The target is a bacterial YgjP-like metallopeptidase domain-containing protein.

Target sequence: MTTALRAKPVPTPLFKRRVDRWATKIGVQPKRVYVQAMRNKWASCSTAGRVYFSADLLSEPASFQDRVIAHELLHLLIPNHGALFKSFMNAYLPQGRAQRRDLACSRPGK

Starting binder sequence: MRLTDRMLRKIAHLMATYESPTPLELYYDHGNLKMEARKTKEGYSLIFRRRDPRKGPGAEKEVRARLSPRASEEELLEALRRSLEEVQQ

A model of the two together, with the target as the first chain:
Amino acid sequence: MTTALRAKPVPTPLFKRRVDRWATKIGVQPKRVYVQAMRNKWASCSTAGRVYFSADLLSEPASFQDRVIAHELLHLLIPNHGALFKSFMNAYLPQGRAQRRDLACSRPGK
Amino acid sequence: MRLTDRMLRKIAHLMATYESPTPLELYYDHGNLKMEARKTKEGYSLIFRRRDPRKGPGAEKEVRARLSPRASEEELLEALRRSLEEVQQ
């Protein structure tokens, strides 16, 4: 039994277009978007406005990709996970009660 | 994190461009200041509350504003600015 099969990754150019759509929707402009190998993080952002996404993210469901993208891009505007950040996330990505906590709290960067 | 003018501009922008049938609810809660901003079909509701740290619970100043559903992004921003300024006086 193979228990950890991953879906075929979306092509990087398609993923970057998804990031661009989110950036436009949120009203931010990352300096550059990178997709690369990353340990123990789905995404990160540098002080220069460079945004990095784990290559593993491209194999995750689109809904999870959207959450990671919106979450990281929103940090270009709202640096911490307070009430404002959370309410902005809910406005962009409303979720059912059962899943809200798991996704919103999965980011290590405050 | 303090509620800066840059953040007020982004709040106004999100409120003005939000088009979902579900009401929009934005919250801020830091230090002695709270904000609730709501958009429905009937328009906008802004509530700012500030607690005086020298007084006990329940001693909060409250400023409210309501705007037409046709209020512009600029009108929303100005209402946010005025309400924030007033609650901190």

All structures and binding effects described here are computed estimates, and none has been tested experimentally.

The first candidate is I11L+E25A. In the binder's first helix, I11 packs against target L84 and F88, while E25, on the first strand, only grazes target S87. The pair underperforms the starting design in silico and is dropped. L11 keeps F88 but loses L84, and A25 remains marginal. Moving the branch point of side chain 11 may spoil its fit, though the changes are not tested separately.

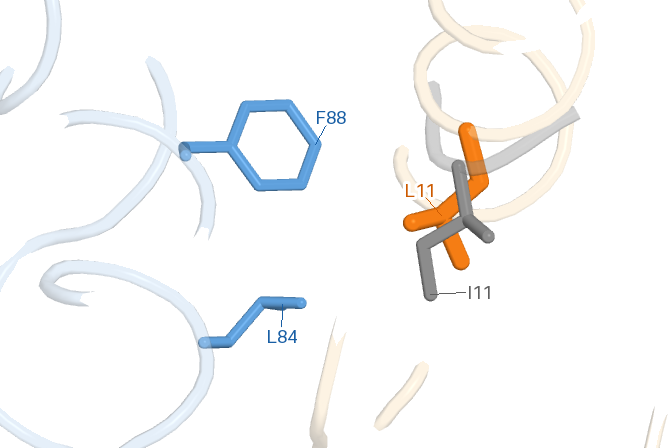
I11L beside target L84 and F88, with the old side chain gray, the new one orange and target residues blue. Each close-up shows one of several predicted models, with close polar atoms joined by dashes; some don't hold up in repeat predictions, and the text doesn't count them.

M1G+L26F alters the binder's N-terminal residue, which rests on target I78 and P79, and a strand leucine lying against target S87 and F88. Computed binding goes up, making this the best design so far. F26 also reaches target A91, while G1 only brushes target N80. A hydrogen bond to the target G27 backbone passes from binder K10 to R6, and binder I11 loses target L84. The ring may cover more nonpolar surface, but either change could be responsible.

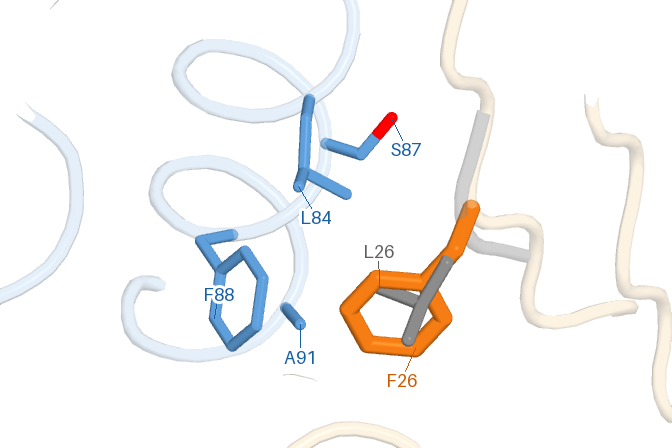
L26F with target L84, S87, F88 and A91.

I11L+L14Y changes two helix residues: both touch target F88, and L14 also meets target Y92. The result is a much poorer predicted binder than the best design so far. L11 holds its contact, but Y14 gives up F88, instead packing on target A91 and Y92 and hydrogen bonding to the A91 backbone. That polar contact may be poor compensation for lost hydrophobic packing.

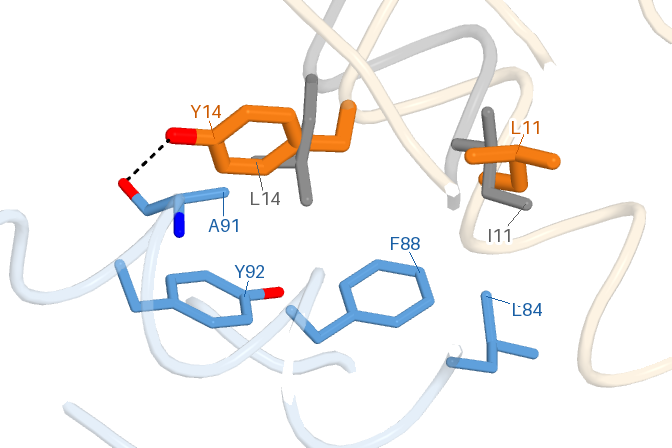
L14Y and I11L near target L84, F88, A91 and Y92.

H30E+R70A replaces two binder loop residues that have no lasting contact with the target. The calculation favors it, and both changes are carried forward. E30 forms a hydrogen bond with target N80, while A70 stays out of contact. A carboxylate is a good partner for an asparagine amide, so the new bond is a plausible explanation, although an indirect effect of R70A cannot be excluded.

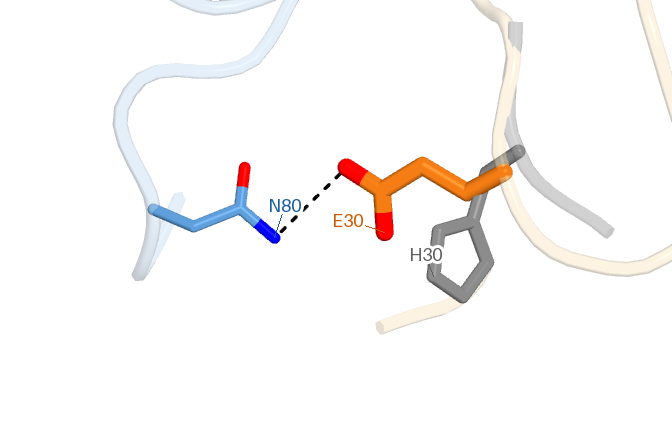
H30E next to target N80.

Next comes R6Y+L14W+Y27L. Binder R6 bonds to the target G27 backbone and lies against target L77, and L14 contacts target F88 and Y92. Binder Y27 hydrogen bonds through its backbone to target L84 and S87. This combination is predicted to destabilize the complex. All those contacts survive and W14 adds target A91, but binder M7 loses target L77. Bulkier helix residues may disturb the neighboring packing.

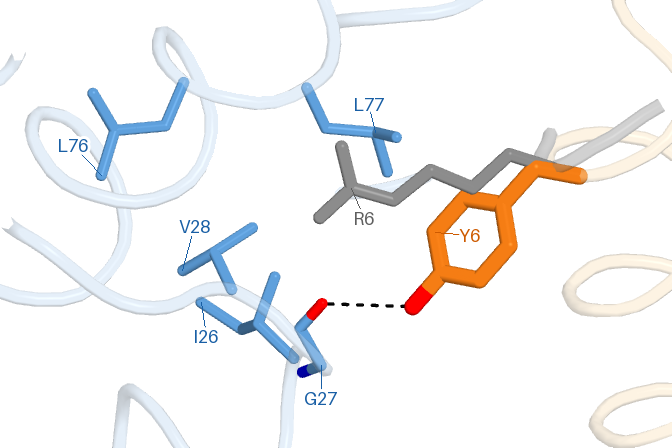
R6Y among target I26, G27, V28, L76 and L77.

In L3F+L14I, the binder loses a loop leucine that skims target L84 and the helix leucine against target F88 and Y92. Computed binding goes down. F3 now packs on L84 and I14 keeps both partners, so the contacts do not explain the decline.

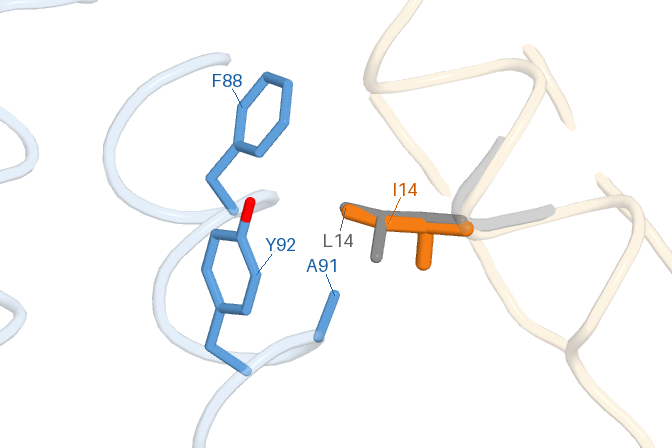
L14I facing target F88, A91 and Y92.

K10A+Y27V shortens binder K10, which bonds to the target K25 backbone and touches target F88, and replaces Y27, whose backbone bonds to target L84 and S87. Predicted binding is essentially unchanged, and neither change is kept. A10 still touches F88, and V27 retains the backbone bonds while adding target A83. The lysine's hydrogen bond appears dispensable, and main-chain bonds need no tyrosine ring.

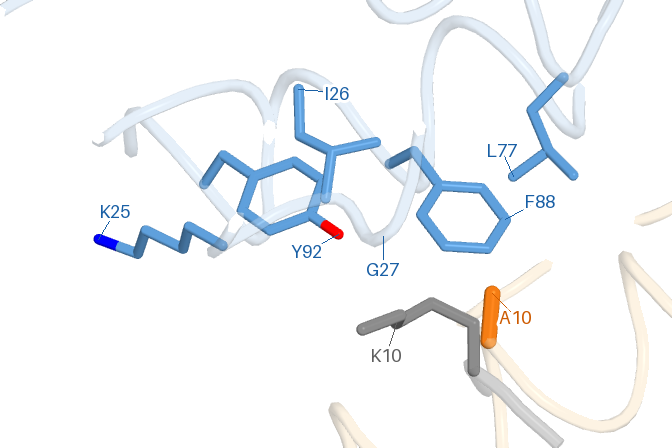
K10A with target K25, I26, G27, L77, F88 and Y92.

I11R+E30D puts a charge where binder I11 meets target F88 and shortens the glutamate bonded to target N80. It is strongly disfavored by the calculation, which finds no reliable binding arrangement. Burying arginine in a nonpolar patch is probably costly, and aspartate may fall short of N80.

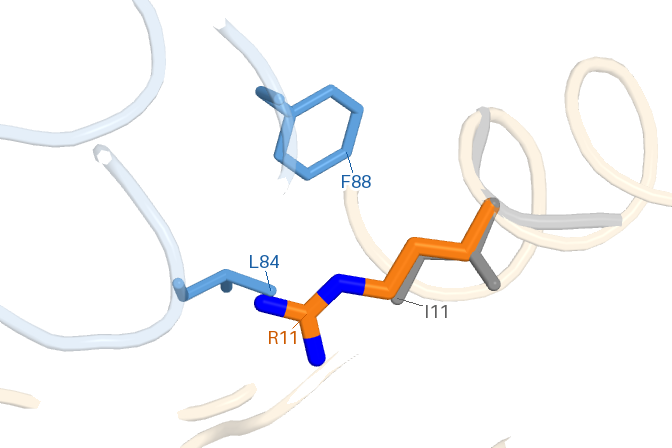
I11R, laid onto the earlier design's pose, beside target L84 and F88.

R6T+L24M changes binder R6, which contacts target G27 and L77, and strand residue L24, which rests on target A91. It performs about as well in silico as the best design so far, which stays in place. T6 keeps L77 without the hydrogen bond to G27, M24 keeps A91, and binder K10 picks up L77. The arginine's bond seems nonessential, or the rearrangement makes up for it.

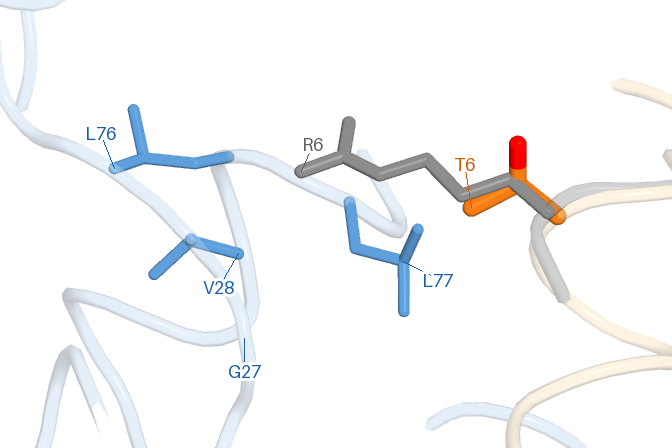
R6T near target G27, V28, L76 and L77.

K10Y+L14W introduces aromatic rings at two helix positions that flank target F88, with K10 also bonded to target K25 and L14 touching target Y92. Computed binding falls sharply, and the binder's placement becomes uncertain. Two large rings may be more than the space between the helix and the target can hold.

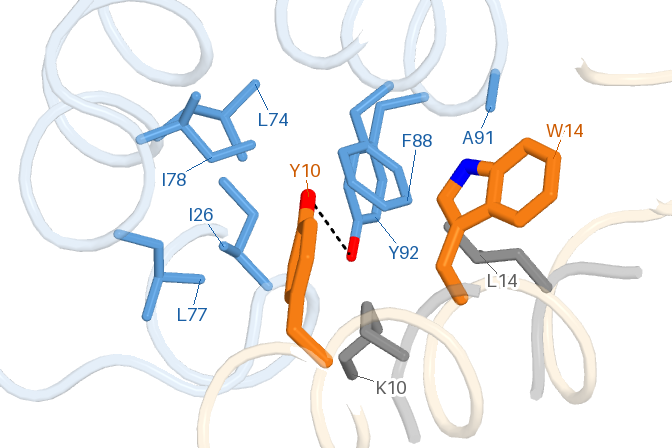
K10Y and L14W with target I26, L74, L77, I78, F88, A91 and Y92.

On the binder strand, F26E+Y28F replaces F26, which covers target L84, S87, F88 and A91, and Y28, which leans on L84. This candidate underperforms by a wide margin in silico and yields no trustworthy pose. A charge on this largely hydrophobic surface is the likelier cause, though losing the tyrosine hydroxyl could contribute.

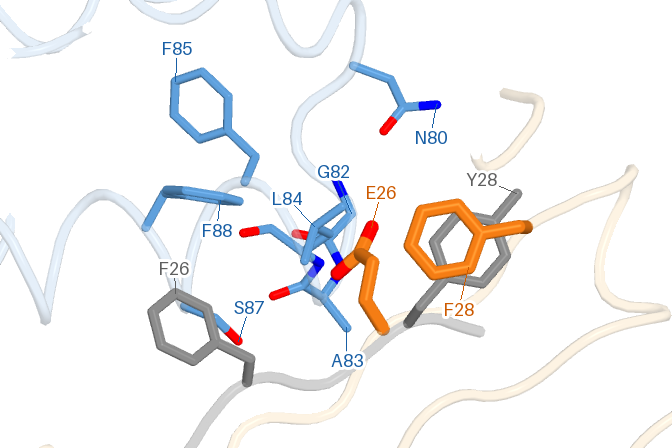
F26E and Y28F, laid onto the earlier design's pose, near target N80, A83, L84, S87 and F88.

L3R+L14R substitutes arginine for binder L3, at the fringe of target L84, and L14, against target F88 and Y92. The calculation disfavors it heavily. R3 only grazes target L77. R14 bonds to the target A91 backbone and packs on A91 and Y92, but leaves F88. As with the earlier tyrosine, a hydrogen bond seems a poor substitute for leucine's fit.

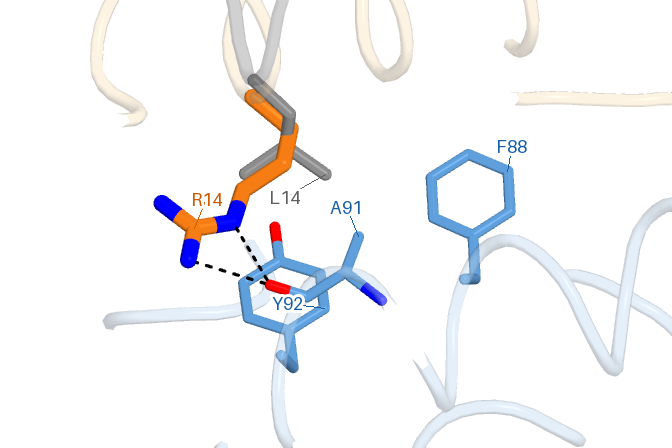
L14R beside target F88, A91 and Y92.

M7F+L24I+E30Q involves binder M7, nestled against target L77, I78 and L84, along with L24 on target A91 and E30 bonded to target N80. It is a far poorer predicted binder. F7 adds target F88 and I24 keeps A91, but Q30 hardly reaches N80. The lost bond may matter, and a rigid ring may fit less comfortably than flexible methionine despite touching more.

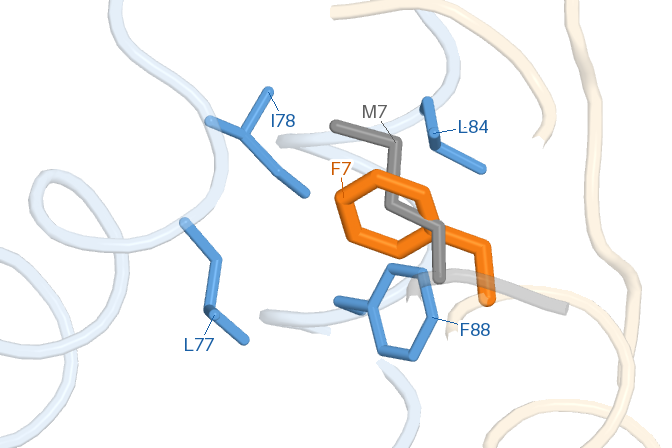
M7F among target L77, I78, L84 and F88.

K10A+F26L+Y27E removes the binder lysine contacting target K25 and F88, and restores leucine where F26 spans target L84, S87, F88 and A91. It also makes position 27 acidic, where the backbone bonds to L84 and S87. It outperforms the best design so far in silico and takes its place. A10 packs on target L77 and F88, L26 keeps S87 and F88, and E27 preserves the backbone bonds. Binder H13 gains a bond to the target K25 backbone, R6 switches its bond to target L76, and M7 trades target L77 for P79. Smaller side chains may let the helix settle differently, but no single change can be credited. Evidently F26 is not required.

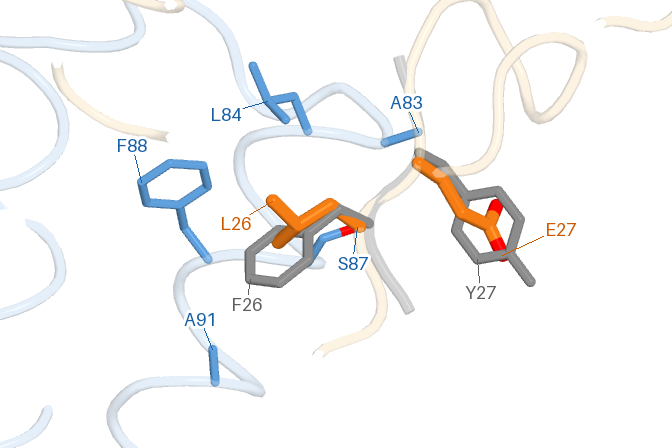
F26L and Y27E along target A83, L84, S87, F88 and A91.

A10I+L26T brings beta-branched side chains to binder A10, against target L77 and F88, and L26, against target S87 and F88. The complex is predicted to be greatly destabilized. The binder shifts: I10 exchanges F88 for target I78, T26 retains only F88, and binder R6 loses target L76 and L77. Isoleucine may wedge the helix out of position, while threonine offers less nonpolar surface than leucine.

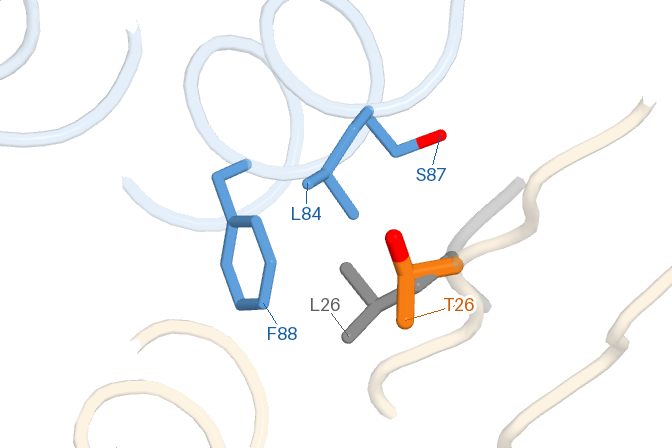
L26T by target L84, S87 and F88.

M7F+L14F places phenylalanine at binder M7, now against target I78, P79 and L84, and at L14, against target F88, A91 and Y92. Computed binding drops steeply, with no dependable pose. Since the side chains remain hydrophobic, size and shape are the probable difficulty.

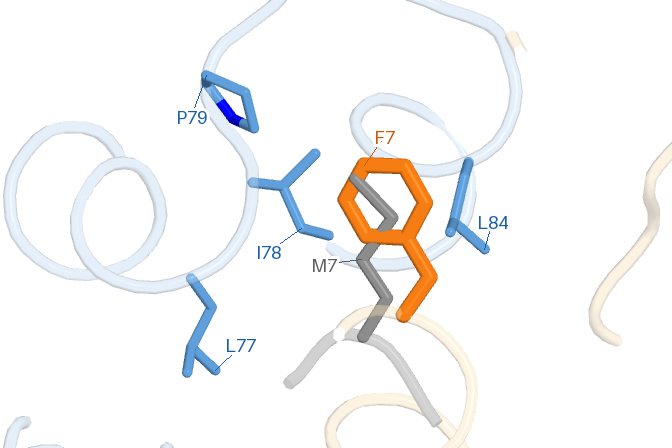
M7F with target L77, I78, P79 and L84.

H13F+L14Y alters binder H13, which bonds to the target K25 backbone and touches target I26 and G27, and L14, on target F88, A91 and Y92. The pair strongly underperforms in silico. F13 keeps its packing but cannot make the hydrogen bond. Y14 retains its partners this time, yet binder I11 loses F88 and M7 loses target P79, suggesting that the ring displaces its neighbors.

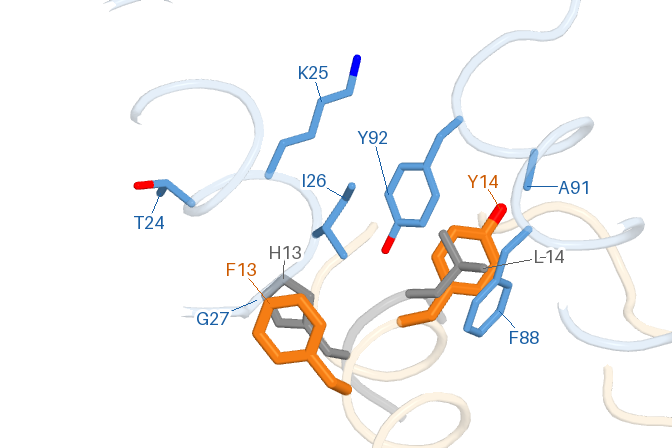
H13F and L14Y near target K25, I26, G27, F88, A91 and Y92.

L14I+E27L revisits binder L14, on target F88, A91 and Y92, and E27, with its backbone bonds to target L84 and S87. The calculation shows no clear preference, so the changes are not adopted. I14 keeps F88 and Y92 but loses A91, and L27 maintains the backbone bonds. Here a similarly sized aliphatic residue seems acceptable at 14, and a charge at 27 appears unnecessary.

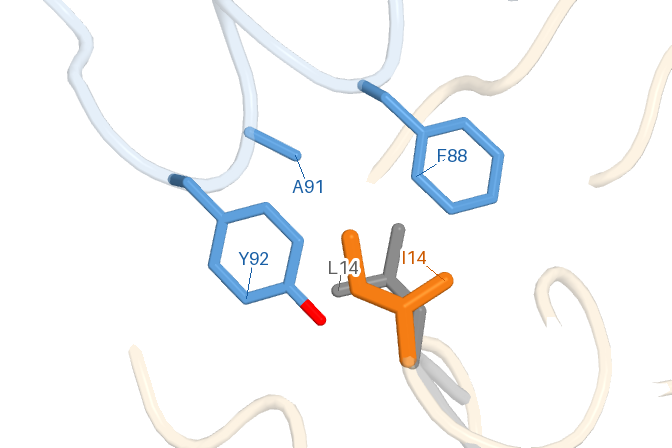
L14I against target F88, A91 and Y92.

The best design overall is the one produced by K10A+F26L+Y27E. It differs from the start by M1G+K10A+Y27E+H30E+R70A, with position 26 back to leucine. It is a far better predicted binder than the starting design, and its interface is modeled with confidence.

Final binder sequence: GRLTDRMLRAIAHLMATYESPTPLELEYDEGNLKMEARKTKEGYSLIFRRRDPRKGPGAEKEVRARLSPAASEEELLEALRRSLEEVQQ

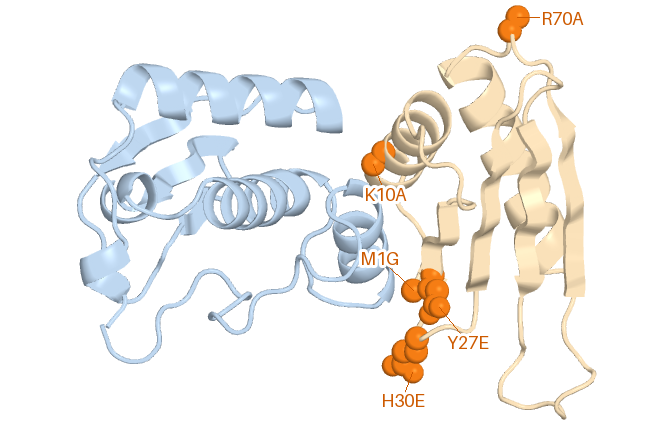
The final complex, with the target pale blue, the binder pale orange and side chains that differ from the start as orange spheres.

The predictions favor a binder that covers target L77, I78, L84, F88, A91 and Y92 with nonpolar side chains of modest size. On the binder helix, that means methionine at 7, a small residue such as alanine at 10, isoleucine at 11 and leucine at 14, where isoleucine is sometimes tolerated. On the strand, leucine or phenylalanine suits 26, and Y28 rests on target L84. Position 27 bonds to target L84 and S87 through its backbone and accepts varied side chains.

Polar contacts belong at the edges, with binder H13 near target K25, the apparently replaceable R6 near target L76, and glutamate at 30, although its bond to target N80 is not present in every model. The calculations argue against aromatic rings at binder positions 7, 10 and 14, and against charged or polar residues at 11, 14 and 26. Because changes are always tested in combination, these preferences are inferences, best supported at position 14.